User: How can a binder cover an exposed hydrophobic sheet while satisfying the charged side chains and backbone groups around it? The target is a MoaD/ThiS family protein from the Terrabacteria group.

Target sequence: MQIEVSIPSMLRDCTKGKVKFPLEAQMLDEAISQIIIDYPLLRVHLYTESGELRKHVLIFYNDESIAWLERLDIPLQAGDRIMVFQAVSGG

Starting 69-residue minibinder: MSERARRARIIGRIARVVAELARERGGDDRYEVMEELAQQFLEMMKEAPLPEAEPAARSFVRELRRLFQ

A model of the two together, with the target as the first chain:
């Protein structure tokens, strides 16, 4: 399934200048992992060294934060969106 | 209600929650982080259709309360 990923404009240097880009994946958890595979420079901004999502990073699947989903192995639909939010101030 | 009015309600709701959380915890660095996240959210919602933006705003408020309670 082709979905759309959006990131904060302040991170666009990590994505070759793109604030929106398409992504091919079948499952939501696969898609989240694929973002880092495609744009490895994002990893240090979104995840701690232990692999946990940073405290001030939010990831939305369509209209819902993934923090409230019971599981992430969810099949994607064409036209689904992933949105990333990240505060850069100290944290 | 017009689209402009509905988007203004999203902005107003988020601003109210940020102000509430800033008063409860008192901390200039926490206010700065919340405001930064809110600005990013509102920027992205300008490009999203209203049926997605309105429930996303509710989820975002829930995230702010979870993070900054």
């Amino acid at each position: 399934m082709q979905i759309e990923v959006s990131i904060p404009s302040m991170l666009r240097d990590c994505t070759k200048g793109k604030v929106k880009f398409p992504l091919e994946a079948q499952m939501l958890d696969e898609a989240i992992s694929q973002i880092i595979i495609d744009y490895p420079l994002l990893r240090v901004h979104l995840y701690t060294e232990s692999g946990e999502l940073r405290k001030h990073v939010l990831i939305f699947y369509n209209d819902e934060s993934i923090a409230w989903l019971e599981r992430l192995d969810i099949p994607l639909q064409a036209g689904d969106r992933i949105m990333v939010f990240q505060a850069v101030s100290g944290g | 209600m017009s689209e402009r009015a509905r988007r203004a309600r999203i902005i107003g709701r988020i601003a109210r929650v940020v102000a509430e959380l800033a008063r409860e915890r008192g901390g200039d660095d926490r206010y700065e982080v919340m405001e930064e996240l809110a600005q990013q959210f509102l920027e992205m919602m300008k490009e999203a259709p209203l049926p997605e933006a309105e429930p996303a705003a509710r989820s975002f408020v829930r995230e702010l309360r979870r993070l900054f309670q």

Expert: The starting design uses two helices. From helix 2, binder Leu37, Phe41 and Met44 gather around target Phe85, while helix 3 lies across target Leu58, Phe60 and the polar loop beside them. Every structure and change in binding discussed here is computed rather than measured.

User: Tell me whether the binder substitution E63D affects binding.

Expert: It seems to: predicted binding improves. Binder Asp63, on helix 3, keeps glutamate's hydrogen bonds to target Ser65 and Trp68 and its contact with Leu58, but no longer packs against Ser65. Binder Phe41 also gains contact with target Phe60, so the shorter acid may let the helices settle closer. This mutant becomes the working design.

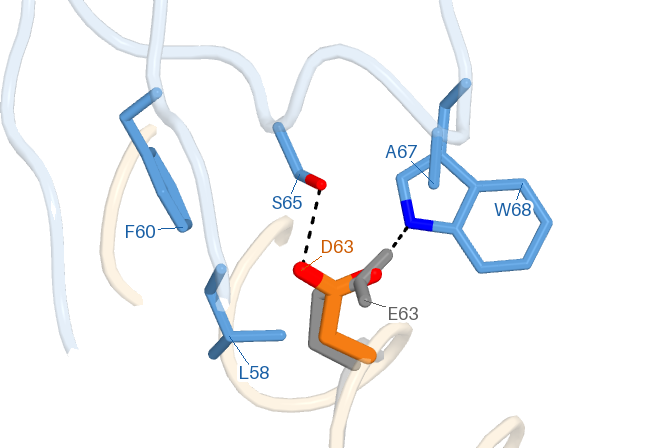
E63D near target Leu58, Ser65 and Trp68, with the old side chain gray, the new one orange and target residues blue. Each close-up shows one of several predicted models, with close polar atoms joined by dashes; some don't hold up in repeat predictions, and the text doesn't count them.

User: Would L37T, A56R and D63E together hurt the binder's grip?

Expert: Yes, predicted binding weakens sharply. In the working design, binder Leu37 covers target Phe85 through Ala87, binder Ala56 meets target Asp63, and binder Asp63 bonds to target Ser65 and Trp68. The mutant cannot be placed reliably on the target, and no single substitution can be blamed. All are dropped.

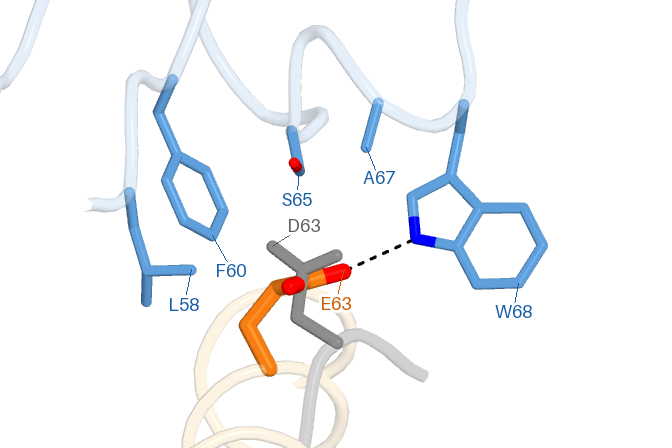
D63E near target Leu58, Ser65 and Trp68.

User: If the binder carried E32T, would binding get stronger?

Expert: No, it is predicted to weaken, so Glu32 stays. Either residue at this helix 2 position only grazes target Ser89. Binder Met44 loses contact with target Met83, perhaps because threonine, with its branch next to the backbone, suits a helix less well.

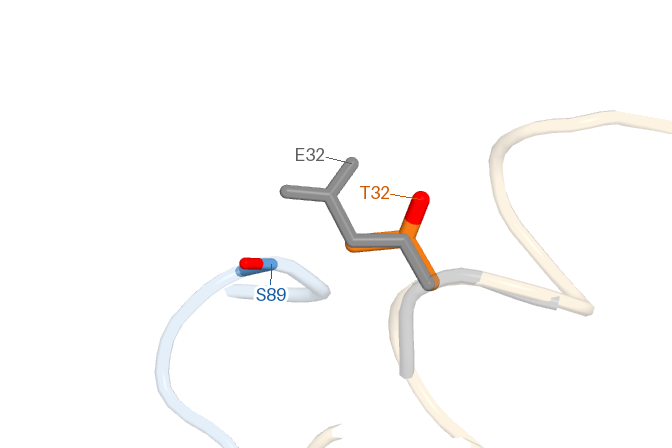
E32T beside target Ser89.

User: Is complex formation favoured or disfavoured by V33L, E52S and P55R?

Expert: Favoured, in the prediction. On helix 2, binder Leu33 keeps valine's contacts with target His56 and Ala87 and adds Ser89. On helix 3, Ser52 trades a salt bridge with target Arg81 for a hydrogen bond to target Asp63, and Arg55 forms a salt bridge with that aspartate, which proline merely rested against. Binder Arg66 and Leu67 also reach target Ala67 and Leu58, respectively. The credit cannot be divided, and all three carry forward.

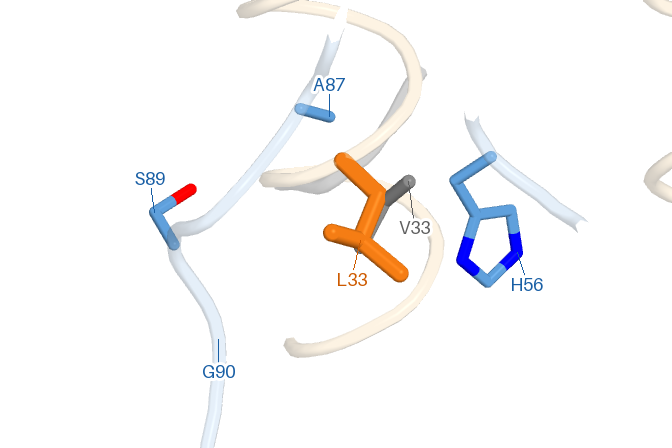
V33L near target His56, Ala87 and Ser89.

User: Tell me whether L37I affects binding.

Expert: It seems to: modelled binding weakens greatly. Isoleucine still meets target Phe85 and Gln86 but exchanges Ala87 for Leu58, and binder Arg66 loses target Ala67. Since the two isomers are similarly hydrophobic, shape probably matters at this spot. Leu37 stays.

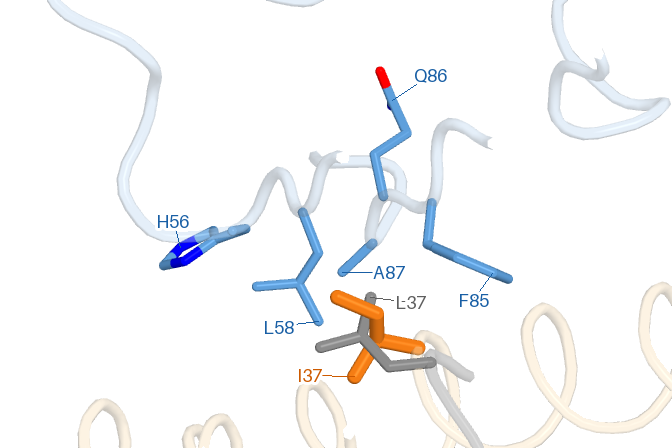
L37I among target Leu58, Phe85, Gln86 and Ala87.

User: Would L67I hurt the binder's grip?

Expert: No, it is predicted to improve it, and Ile67 joins the working design. Near the end of helix 3, both isomers lie against target Lys55 and Leu58, so the contacts do not explain the gain.

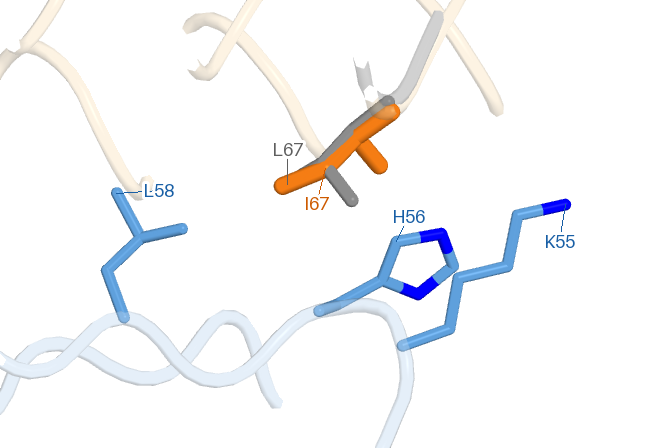
L67I near target Lys55, His56 and Leu58.

User: If the binder carried I67N, would binding get stronger?

Expert: No, it is expected to weaken. Asparagine hydrogen-bonds to the backbone of target Lys55 but gives up the packing against Lys55 and Leu58, while binder Arg66 loses target Ala67. The polar bond apparently does not repay the lost nonpolar contact. Ile67 is retained.

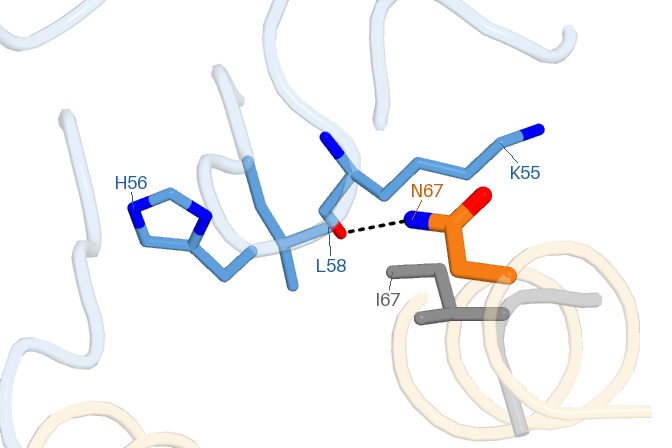
I67N near target Lys55, His56 and Leu58.

User: Is complex formation favoured or disfavoured by F68V?

Expert: Strongly disfavoured, as computed. Binder Phe68, at the end of helix 3, rests on target His56, whereas valine finds no lasting partner, probably for lack of reach. Binder Leu37 gains target Leu58, but binder Ser52 loses its bond to target Asp63. Phe68 stays.

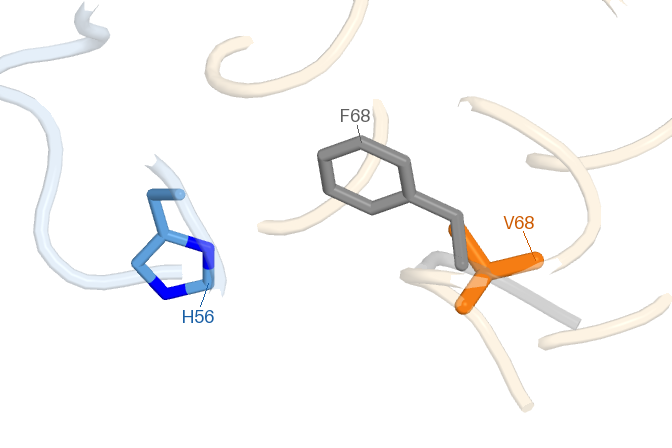
F68V beside target His56.

User: Tell me whether L37E affects binding.

Expert: It seems to: predicted binding falls steeply, and the mutant is set aside. Glutamate touches target Gln86 and bonds to its backbone, but loses leucine's contacts with Phe85 and Ala87. Binder Leu33 slides from target His56 and Ala87 to Val88 and Ser89. Binder Glu36 loses a backbone bond to target Val88, while binder Gln40 gains one to target Ile7. A charge is probably costly to bury here.

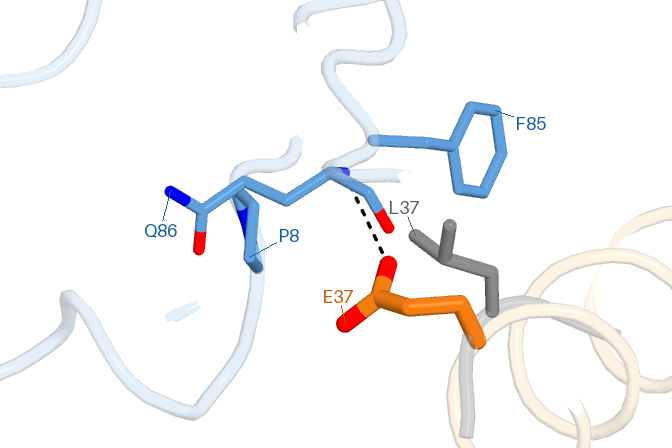
L37E near target Pro8, Phe85 and Gln86, with the old binder laid onto the new pose.

User: Would R55K hurt the binder's grip?

Expert: No, binding is predicted to hold steady. Lysine still lies against target Asp63 but lacks arginine's salt bridge, which suggests that the bridge adds little by itself. The working design keeps Arg55.

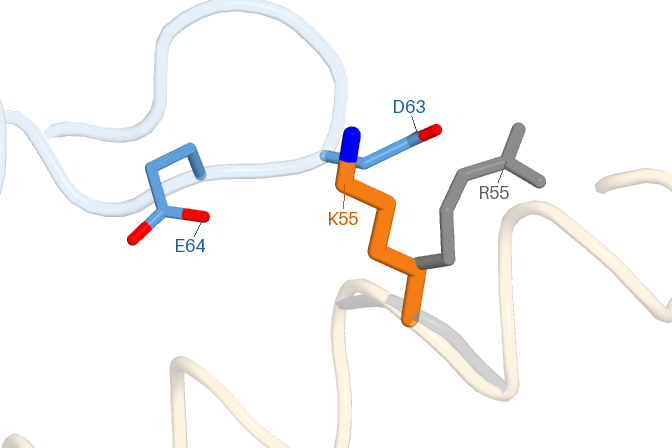
R55K near target Asp63 and Glu64.

User: If the binder carried E36V, S52K and R66I, would binding get stronger?

Expert: No, it is predicted to be far weaker, and none is kept. Binder Glu36 hydrogen-bonds to target Val88 and Ser89, binder Ser52 bonds to target Asp63, and binder Arg66 lies against target Ala67 and Trp68. Valine's side chain cannot form hydrogen bonds, which may contribute, but the mutant has no dependable bound structure to show the cause.

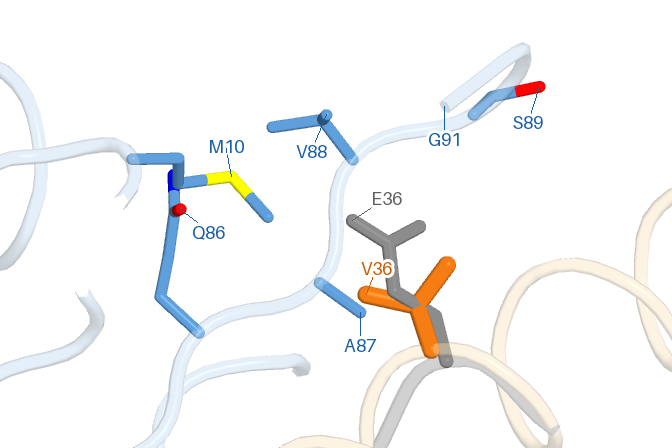
E36V near target Ala87, Val88 and Ser89.

User: Is complex formation favoured or disfavoured by L37Y?

Expert: Heavily disfavoured, according to the prediction. Tyrosine leaves target Phe85 and Gln86 to lie against His56, Leu58 and Ala87, bonding to the His56 backbone. Binder Leu33 loses target His56, and binder Glu36 loses its bonds to target Ser89. The ring seems too bulky for leucine's place, so Leu37 remains.

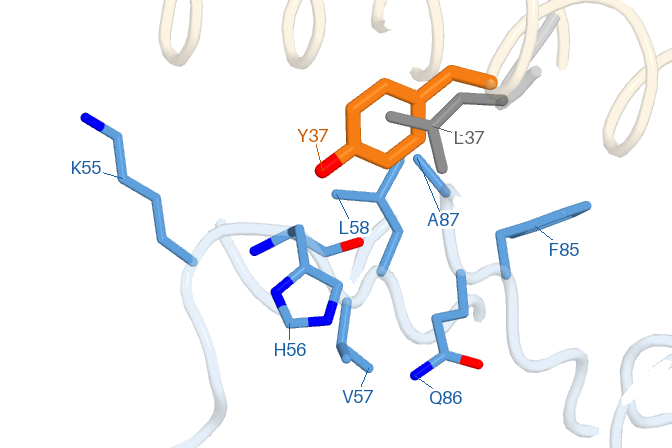
L37Y among target His56, Leu58, Phe85 and Ala87.

User: Tell me whether A48Q affects binding.

Expert: It seems to: computed binding improves. In the loop between helices 2 and 3, binder Ala48 has no stable target contact, while glutamine lies against target Arg81 and hydrogen-bonds to it. Its length and polar tip probably suit that partner. Binder Leu33 and Ala56 also pick up target Ser89 and Phe60, respectively. Gln48 carries forward.

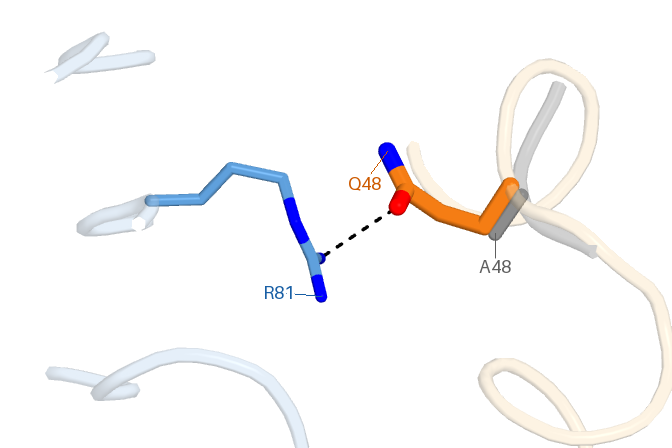
A48Q beside target Arg81.

User: Would R13E hurt the binder's grip?

Expert: No, modelled binding is about the same. Neither residue at this helix 1 position engages the target, which may be why reversing the charge is tolerated. Arg13 stays.

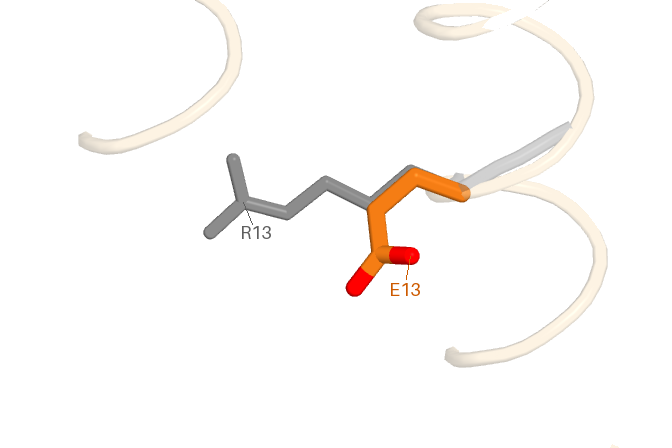
R13E, with no target residue close enough to be drawn.

User: If the binder carried L37T, S52E and D63Y, would binding get stronger?

Expert: No, a large loss is predicted, and all three are discarded. They replace the binder's leucine over target Phe85, its serine bonded to target Asp63, and its aspartate bonded to target Ser65 and Trp68. Poorer packing, repulsion between acids and crowding are each plausible, but the mutant's placement is too uncertain to tell.

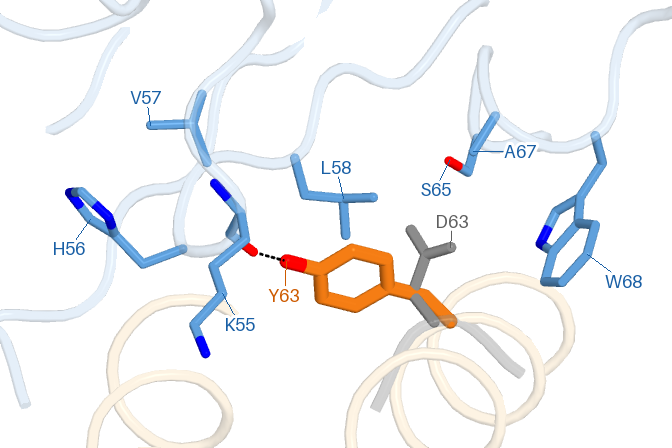
D63Y near target Leu58, Ser65 and Trp68.

User: Is complex formation favoured or disfavoured by E43D?

Expert: Neither; it is predicted to be essentially unaffected. Neither acid at this helix 2 position holds a contact with the target, and the working design keeps Glu43.

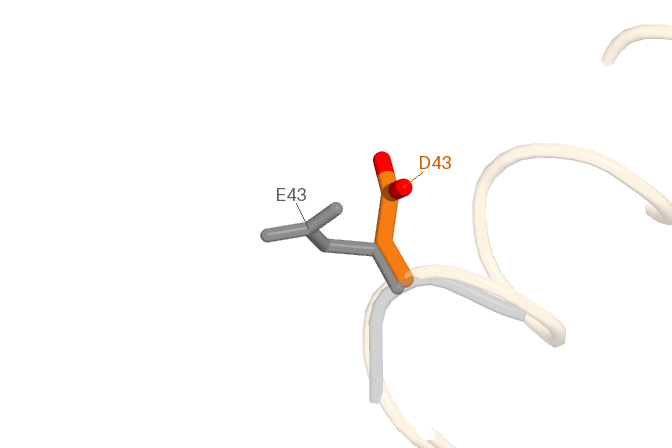
E43D, with no target residue near enough to show.

User: Tell me whether D29E affects binding.

Expert: It doesn't appear to in the prediction. Binder Asp29, on helix 2, has no lasting target contact, and the longer glutamate just brushes target Ser89, which binder Leu33 stops touching. The mutant is not adopted.

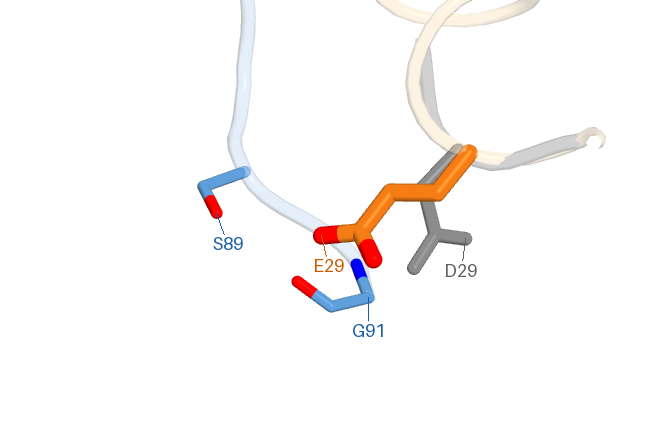
D29E near target Ser89 and Gly91.

User: Would R9A, D29E and E36Q together hurt the binder's grip?

Expert: No, they are expected to improve it, and all enter the working design. Binder position 9, on helix 1, has no steady target partner before or after. Binder Glu29 now hydrogen-bonds to target Ser89, and binder Leu33 shifts from Ser89 to Val88. Binder Gln36 preserves glutamate's contact with target Ala87 and its bond to the Val88 backbone. D29E alone changes little, so the gain presumably involves one or both of the other substitutions.

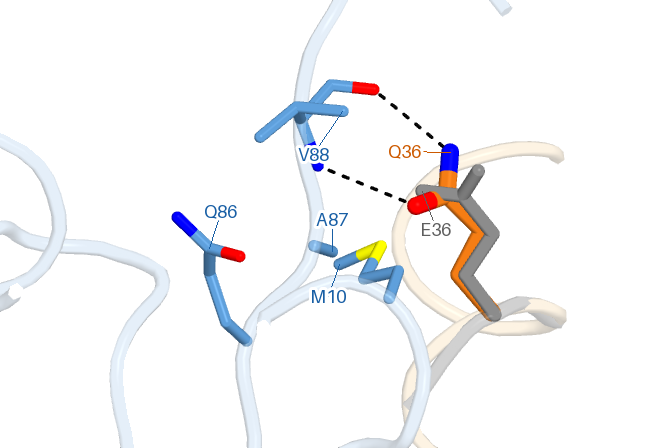
E36Q near target Gln86, Ala87 and Val88.

User: If this working design carried L37E, would binding get stronger?

Expert: No, predicted binding is again far weaker. Glutamate bonds to the backbone of target Gln86 and still touches Gln86 and Ala87, but abandons Leu58 and Phe85. Binder Glu29, Leu33 and Gln36 lose target Ser89, His56 and Ala87, respectively. The new neighbours apparently cannot compensate for a charge here, and Leu37 stays.

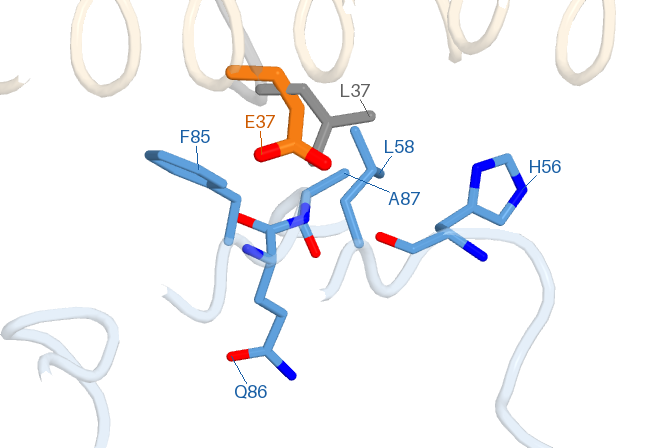
L37E among target Leu58, Phe85, Gln86 and Ala87.

User: Which design comes out best overall?

Expert: The one carrying R9A, D29E, V33L, E36Q, A48Q, E52S, P55R, E63D and L67I. It is predicted to bind far better than the starting design, and its interface is modelled with confidence.

Final sequence: MSERARRAAIIGRIARVVAELARERGGDERYELMEQLAQQFLEMMKEQPLPSAERAARSFVRDLRRIFQ

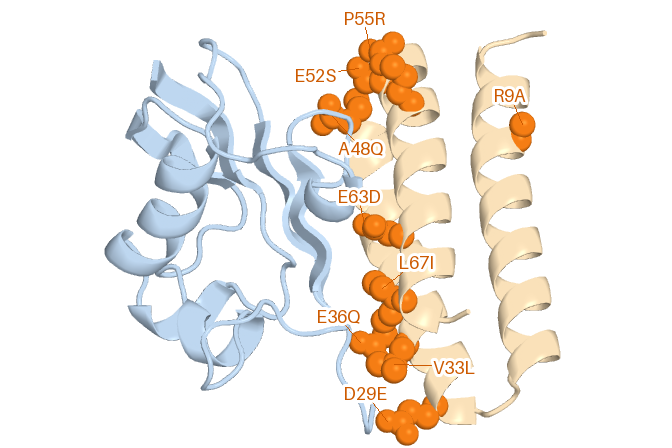
The final complex, with the target pale blue, the binder pale orange and side chains that differ from the start as orange spheres.

User: What does this target want from a binder?

Expert: The predictions favour a closely fitted hydrophobic centre. Binder position 37 prefers leucine, over target Leu58 and Phe85 through Ala87. Binder Phe41, Met44, Met45 and Phe60 cover more of the sheet, though no mutant tests them. Alongside, the favoured binder residues are phenylalanine at 68, against target His56, and isoleucine at 67, against target Lys55.

Around that centre, they favour polar side chains of suitable length: aspartate at binder position 63 for target Ser65 and Trp68, and glutamine at 48 for target Arg81. Binder Glu29, Leu33 and Gln36 line the target's tail, and binder Ser52 and Arg55 meet target Asp63, but these are favoured only as parts of combinations, and lysine does about as well at 55.

The predictions argue against isoleucine, glutamate or tyrosine at binder position 37, valine at 68, asparagine at 67 and threonine at 32. At both 37 and 67, a new hydrogen bond that comes at the expense of existing hydrophobic packing is predicted to be a poor trade.